Engineer: The target is a phage-associated protein from Pseudomonadota.

Target sequence: MYNTRHVLNTLLQRAFKEGRTDVSPMKAQKLLFYTHGWHLATTGHPAIEHNFDVWQFGPVVPDLYHDLKHFGSGPVSSYVKNPFEDKPFVVNPMKKALYESLDIAWEKYIGIPAVNLSAMTHEVGSPWDVARRQGLSTIPNALIRDYFVRSASR

Starting minibinder: MSARFTAEDEREFQALIEQARRSEDPAEVYDLGARIAAKVASVGGRMSAADHRRLERELWDLNPELVERFRRQRRR

Predicted starting complex, target first:
């Protein structure tokens, strides 16, 4: 697994290189969730260090929510940095499994509006739904992995 | 399911959002979130791009109040 902000910045780097203006804070959180899910399914290991919290509008990493909220619903237009770092970083491009998981998430989800991505995370039997029904405050990575493994096999 | 996003759909969204904004009960807040998400799943695909951006802003602005309230209660 990798530093959470570095993975987010890797997503943002691709958005910036593609000139996208549709990656809002909400969309970035959901794209991060889907990247993490496909990474769990393909490697058995989490992509990010943080767990996703069970929020009323879907899985969210709270520290990233606070990093990004000043963009509102507009595009995220700058990288984030950890408090202990002097500048923002991306994940090393040689980490092929992470970049492949990002590619999968991008292909499947980048064209979907943020609120629809949020709603998709609420589907019956989704990791968010199961964790919420169990009264959990965070979504266990095992629930996420099992869901995305099933999604990969249809 | 509804074939299009209507003024009634908008009123229902606003009522749920306002109720979540006012609630002091974490269980109610989470239930309202699920209800809002179900509504988005039902009609969100028929919303204009402008409606998507506006709703997204309203929902995202709602999260700070709920997050702080929830975090405060969990610290007890």
């Amino acid at each position: 697994m990798y530093n959470t902000r570095h993975v987010l910045n890797t997503l943002l780097q691709r958005a910036f290189k593609e000139g996208r203006t549709d990656v809002s804070p909400m969309k970035a959180q959901k794209l991060l969730f889907y990247t993490h899910g496909w990474h769990l399914a393909t490697t058995g290991h989490p992509a990010i260090e943080h767990n996703f919290d069970v929020w009323q509008f879907g899985p969210v990493v709270p520290d990233l929510y606070h990093d990004l909220k000043h963009f509102g619903s507009g595009p995220v237009s700058s990288y984030v940095k950890n408090p202990f770092e002097d500048k923002p970083f991306v994940v090393n491009p040689m980490k092929k499994a992470l970049y492949e998981s990002l590619d999968i998430a991008w292909e499947k989800y980048i064209g979907i509006p943020a609120v629809n991505l949020s709603a998709m995370t609420h589907e019956v039997g989704s990791p968010w739904d199961v964790a919420r029904r169990q009264g959990l405050s965070t979504i266990p990575n095992a629930l996420i992995r099992d869901y995305f493994v099933r999604s990969a096999s249809r | 399911m509804s074939a299009r996003f209507t003024a009634e759909d908008e009123r229902e969204f606003q009522a749920l959002i306002e109720q979540a904004r006012r609630s002091e009960d974490p269980a109610e807040v989470y239930d309202l979130g699920a209800r809002i998400a179900a509504k988005v799943a039902s009609v969100g695909g028929r919303m204009s791009a402008a409606d998507h951006r506006r709703l997204e802003r309203e929902l995202w602005d709602l999260n700070p109040e709920l997050v702080e309230r929830f975090r405060r209660q969990r610290r007890r």

Analyst: All structures and outcomes here are computed predictions, plausible but unconfirmed by measurement.

Engineer: Binder Tyr30, in helix 2, rests against target Val54, Trp55 and Gln56 and hydrogen-bonds to the Val54 backbone. What does Y30F do to predicted affinity?

Analyst: It raises it. Phe30 gives up the hydrogen bond, keeps Trp55 and Gln56, and reaches target Trp128 and Arg132, perhaps settling more freely without the hydroxyl. This mutant becomes the template, the best design so far and the basis for comparison.

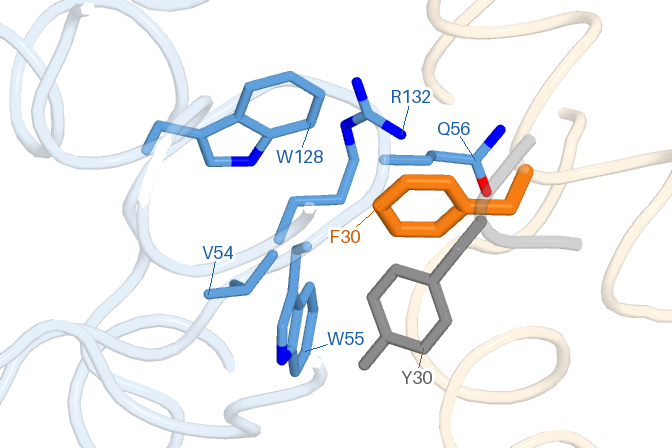
Y30F, with the old side chain gray, the new one orange, and target Val54, Trp55, Gln56, Trp128 and Arg132 blue. Each close-up shows one of several predicted models, with close polar atoms joined by dashes; only those that persist from model to model count as bonds in the text.

Engineer: Binder Leu62, in helix 3, only grazes target Gln56 and Phe57. Is the L62A mutant predicted to be a better binder?

Analyst: No, a far poorer one, with no reliable bound arrangement. Such light contacts don't explain that; leucine may support the binder's own fold.

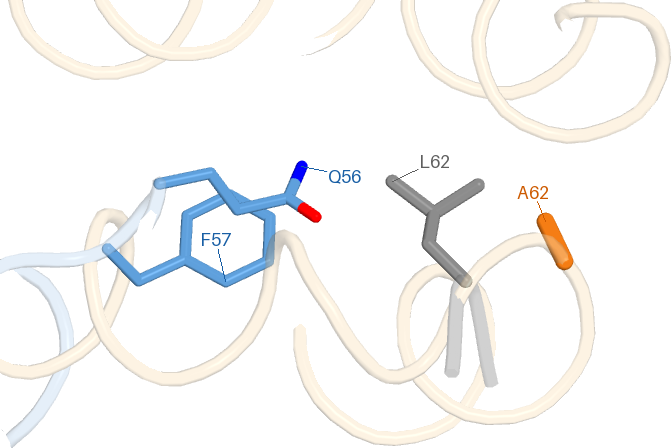
L62A overlaid on the template's pose, with target Gln56 and Phe57.

Engineer: Binder Pro64, in helix 3, lies against target Trp55 and Tyr65. With P64N, would the modelled hold be firmer?

Analyst: Yes, much firmer. Asn64 hydrogen-bonds to Tyr65, while binder Trp60, Asn63 and Val67 gain contact with target Ser73, Phe57 and Tyr65, respectively. Removing proline may also relax the helix. P64N joins the template.

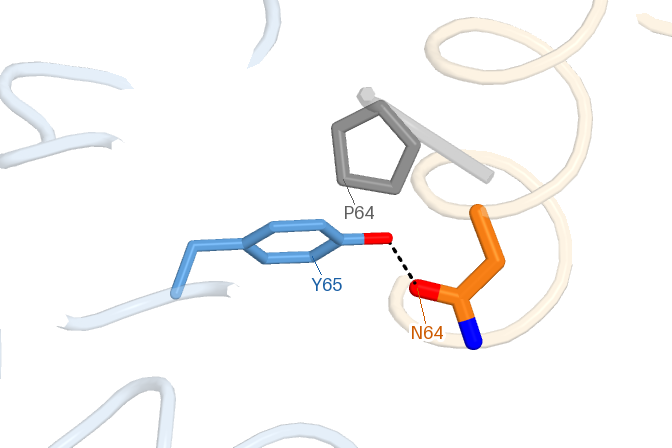
P64N beside target Tyr65, with the earlier binder overlaid on the new pose.

Engineer: Binder Gly45, in helix 2, brushes target Asn116. Is G45S expected to make a stronger binder or a weaker one?

Analyst: Neither. Serine also just brushes Asn116, probably too peripheral to matter, although binder Glu56 picks up target Met26.

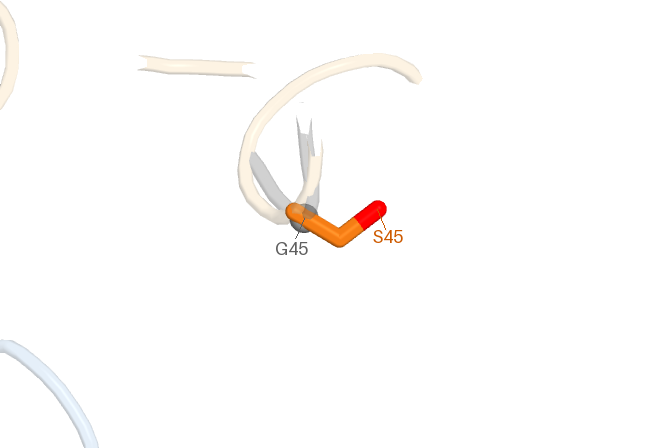
G45S, with no target residue near enough to draw.

Engineer: Binder Ala41, in helix 2, scarcely reaches target Ala119. After A41Q, is predicted binding more or less avid?

Analyst: Apparently neither. Gln41 meets Ala119 and hydrogen-bonds to its backbone, which may only repay the cost of shedding water.

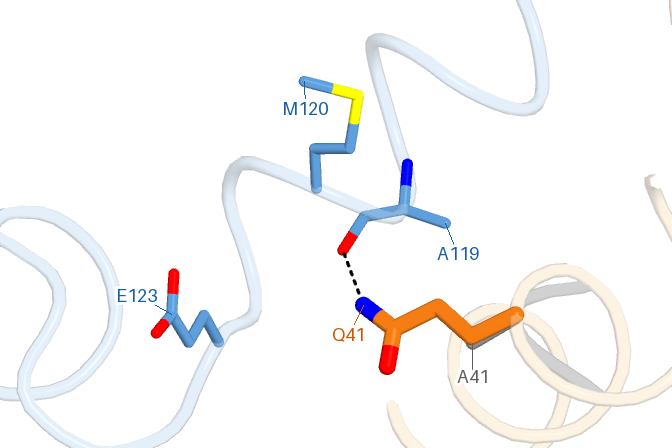
A41Q with target Ala119, Met120 and Glu123.

Engineer: In helix 3, binder Leu59 contacts target Phe57 and Val115, and binder Asn63 also meets Phe57. What do L59G and N63I together do to computed affinity?

Analyst: They lower it sharply, leaving no dependable placement on the target. Glycine plausibly removes hydrophobic packing and loosens the helix, but neither replacement is tested alone.

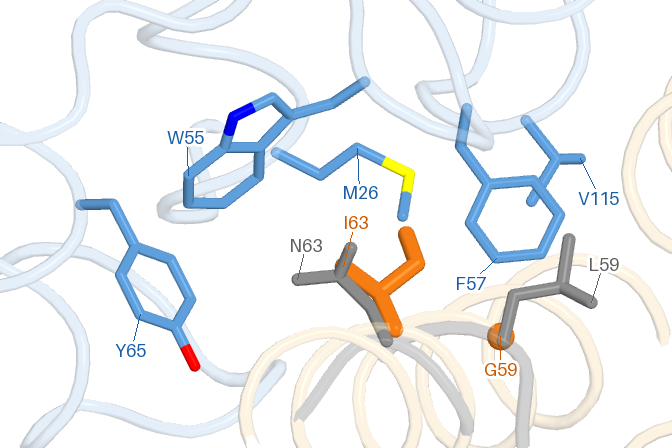
L59G and N63I overlaid on the template's pose, with target Met26, Trp55, Phe57, Tyr65 and Val115.

Engineer: Binder Val67, in helix 3, touches target Trp55 and Tyr65. Is V67Y predicted to bind better than the template?

Analyst: No, they're on par. Tyr67 keeps both contacts and hydrogen-bonds to target His66, and binder Glu68 forms a salt bridge with target Lys69. Competition from water may blunt these polar additions.

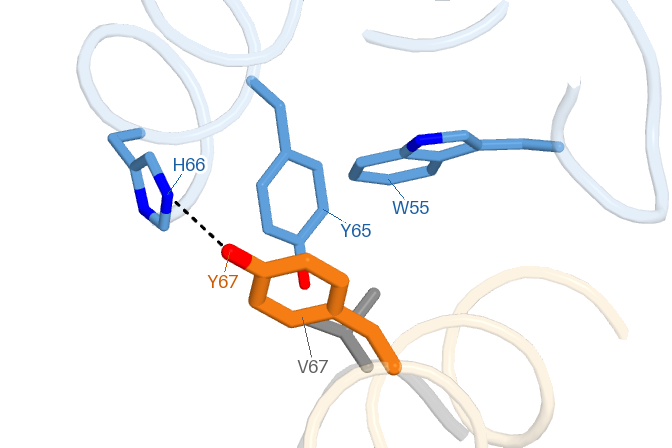
V67Y with target Trp55, Tyr65 and His66.

Engineer: Binder His52, in helix 3, leans on target Pro113. Would H52L give a firmer modelled grip?

Analyst: No, about as firm as before. Leucine also leans on Pro113, suggesting that this contact doesn't require histidine.

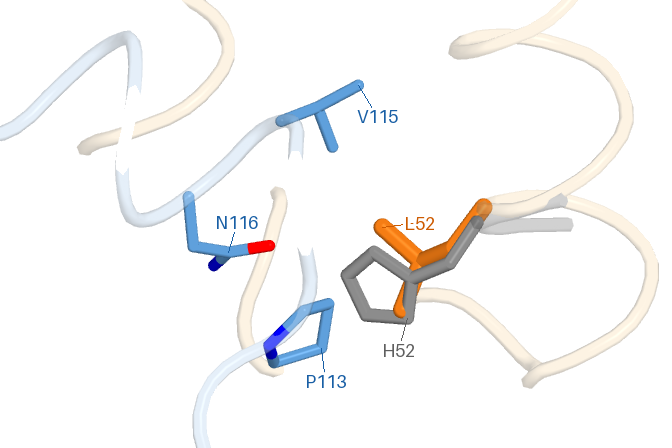
H52L with target Pro113, Val115 and Asn116.

Engineer: In helix 2, binder Gly33 skims target Gln56 and Phe57, and binder Ala41 skims target Ala119. Is the mutant with G33A and A41M predicted to be stronger or weaker?

Analyst: Stronger. Ala33 nestles against Gln56 and Phe57, and Met41 against target Ala119 and Met120. Added nonpolar packing and a steadier helix could both contribute. Both replacements enter the template.

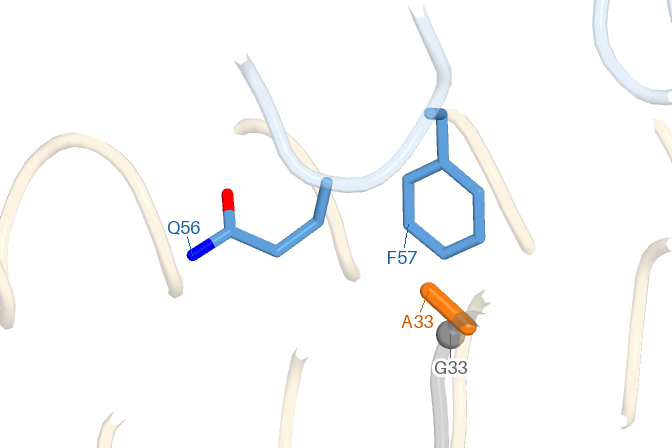
G33A with target Gln56 and Phe57.

Engineer: Binder His52 now touches target Pro113 and hydrogen-bonds to target Asn116. After H52Y, is computed binding more or less avid?

Analyst: It looks unchanged. Tyr52 lies across target Pro113, Val115 and Asn116, so broader packing may offset the lost hydrogen bond.

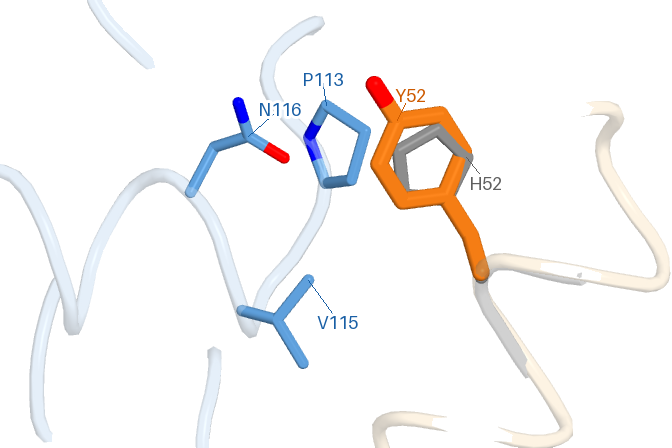
H52Y with target Pro113, Val115 and Asn116.

Engineer: Binder Asn63 sits against target Phe57. What does N63L do to predicted affinity?

Analyst: Nothing meaningful. Leu63 keeps Phe57 and adds target Trp55, but binder Val29 loses target Gln56, possibly an even trade.

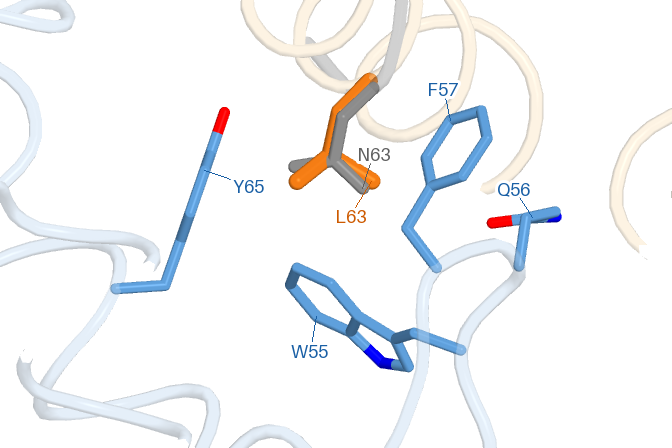
N63L with target Trp55, Gln56, Phe57 and Tyr65.

Engineer: Binder Ala15, in helix 1, has no lasting contact with the target. Is A15S expected to be a better binder?

Analyst: No, it's level with the template. Serine makes no lasting contact either, and the fold seems to tolerate it.

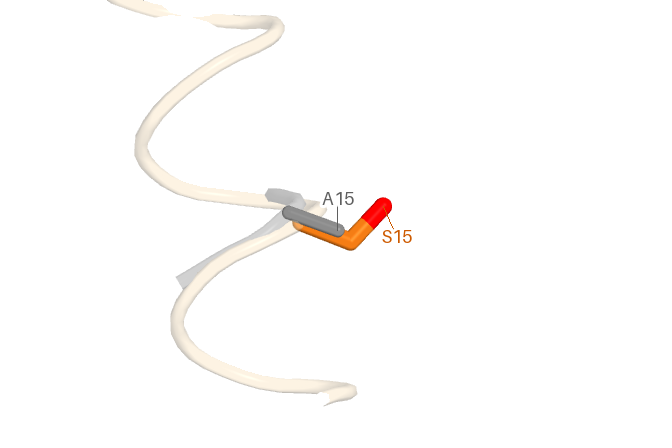
A15S, with no target residue within drawing range.

Engineer: Binder Gly44, in helix 2, just reaches target Asn116. With G44S, would the modelled binder hold on more firmly?

Analyst: No, about as firmly. Ser44 hydrogen-bonds to Asn116, and binder Phe70 gains target Gln56. The contacts don't explain why nothing improves.

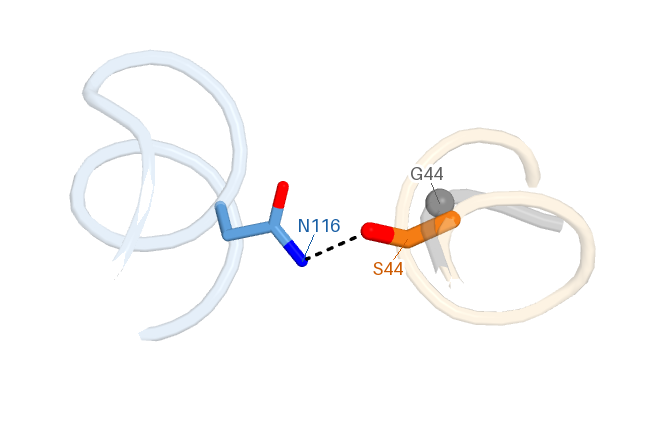
G44S with target Asn116.

Engineer: Binder Met41 covers target Ala119 and Met120. Is M41R a stronger or a weaker binder in the predictions?

Analyst: Neither; it's equivalent. Arg41 loses Met120 but keeps Ala119 and hydrogen-bonds to its backbone, as glutamine does. This tolerance hints that Ala33 matters more in the earlier pair, though G33A is never tested alone.

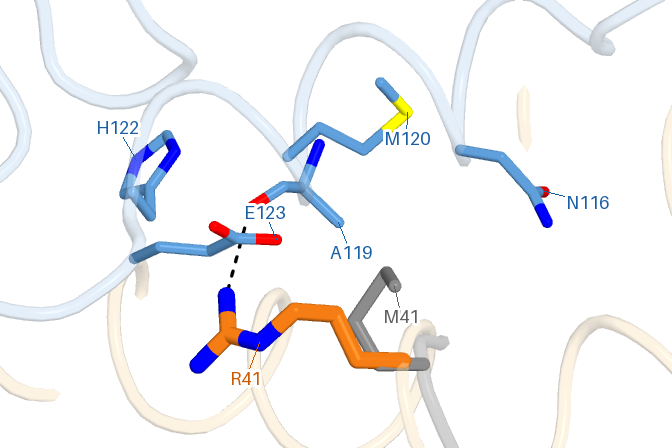
M41R with target Asn116, Ala119, Met120, His122 and Glu123.

Engineer: Binder Phe30 now contacts target Val54, Trp55, Gln56, Trp128 and Arg132, while binder His52 engages target Pro113 and Asn116. After F30Y with H52Y, is predicted binding more or less avid?

Analyst: Apparently neither. Tyr30 keeps those neighbors and regains the Val54 backbone bond, Tyr52 meets target Pro113 and Val115 without the Asn116 bond, and binder Phe70 gains Gln56. Tyrosine reaches Trp128 and Arg132 here too, so the ring's seating may matter more than its hydroxyl.

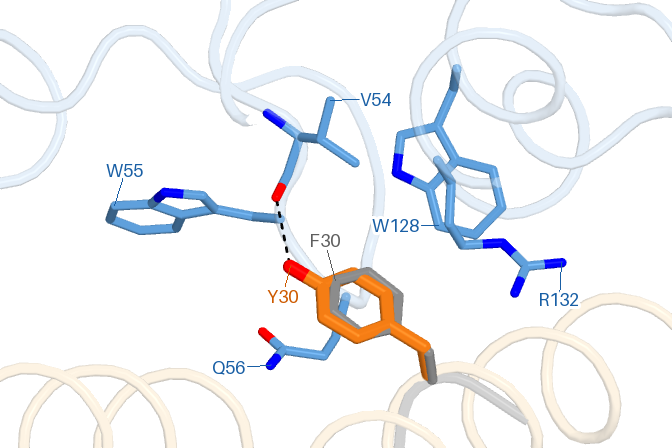
F30Y with target Val54, Trp55, Gln56, Trp128 and Arg132.

Engineer: Back at binder Asn63, next to target Phe57, what does N63D do to computed affinity?

Analyst: It lowers it, even though Asp63 touches target Trp55, Gln56 and Phe57 and hydrogen-bonds to the backbones of the latter two. Burying a charge beside aromatic rings probably costs more than those bonds return, a penalty that asparagine and leucine avoid.

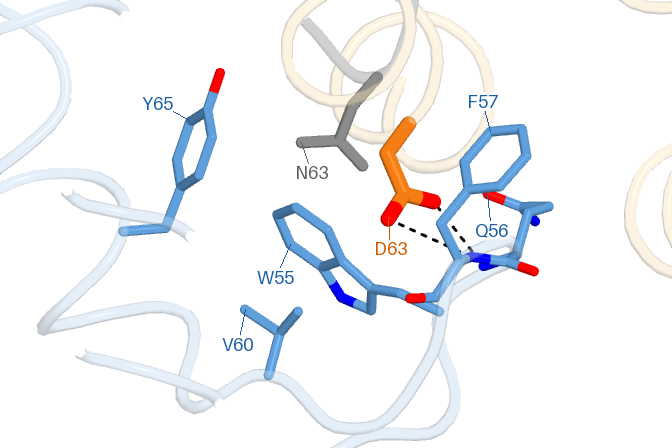
N63D with target Trp55, Gln56, Phe57, Val60 and Tyr65.

Engineer: Binder Phe30 still spans target Val54 to Gln56, Trp128 and Arg132, and binder Asn63 meets target Phe57. Is F30Y with N63L predicted to beat the template?

Analyst: No, they're on par. Tyr30 keeps the ring's contacts and bonds to the Val54 backbone, and Leu63 adds target Trp55, while binder Ile36 loses Phe57. The gains and the loss may cancel.

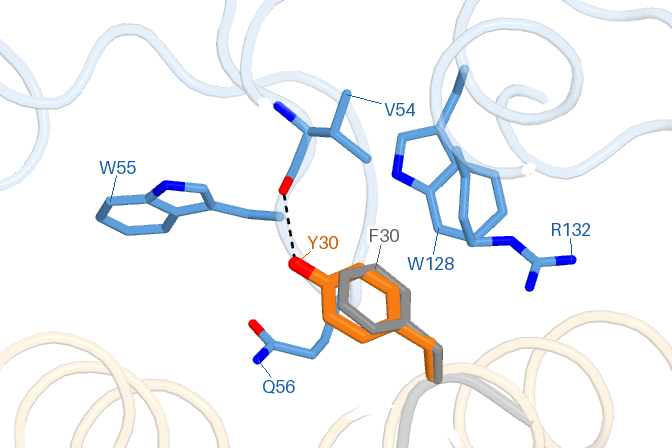
F30Y among target Val54, Trp55, Gln56, Trp128 and Arg132.

Engineer: Which design is best overall?

Analyst: The template carrying Y30F, G33A, A41M and P64N. It is predicted to bind far better than the start, with a confidently modelled interface.

Final sequence: MSARFTAEDEREFQALIEQARRSEDPAEVFDLAARIAAKVMSVGGRMSAADHRRLERELWDLNNELVERFRRQRRR

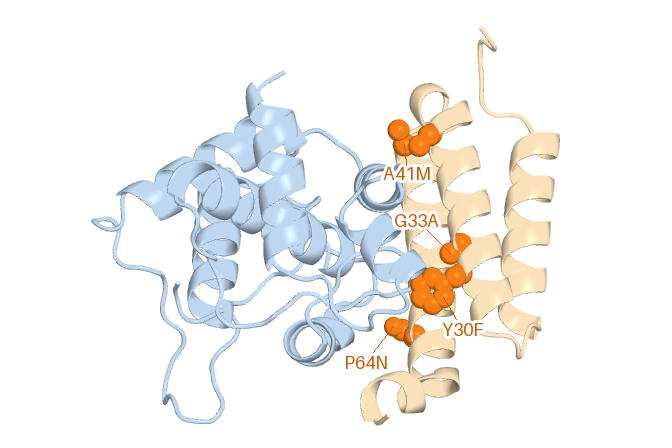
The final complex, with the target pale blue, the binder pale orange, and side chains that differ from the start as orange spheres.

Engineer: What does this target want from a binder?

Analyst: The predictions favor two helices laying mostly nonpolar side chains over target Trp55 to Phe57 and Pro113 to Met120. On binder helix 2, that means an aromatic ring at 30 reaching target Trp128 and Arg132, and alanine at 33 paired with methionine or arginine at 41. On helix 3, they favor leucines at 59 and 62, an uncharged residue at 63, and asparagine over proline at 64, bonding to target Tyr65. Binder Ile36, Val40, Glu56 and Trp60 also line the interface, though no replacement tests them.

The predictions argue against trimming binder Leu62 to alanine, combining glycine at 59 with isoleucine at 63, or placing aspartate at 63. Position 52 accepts several bulky side chains, and extra hydrogen bonds from 41, 44 or 67 bring no clear predicted gain.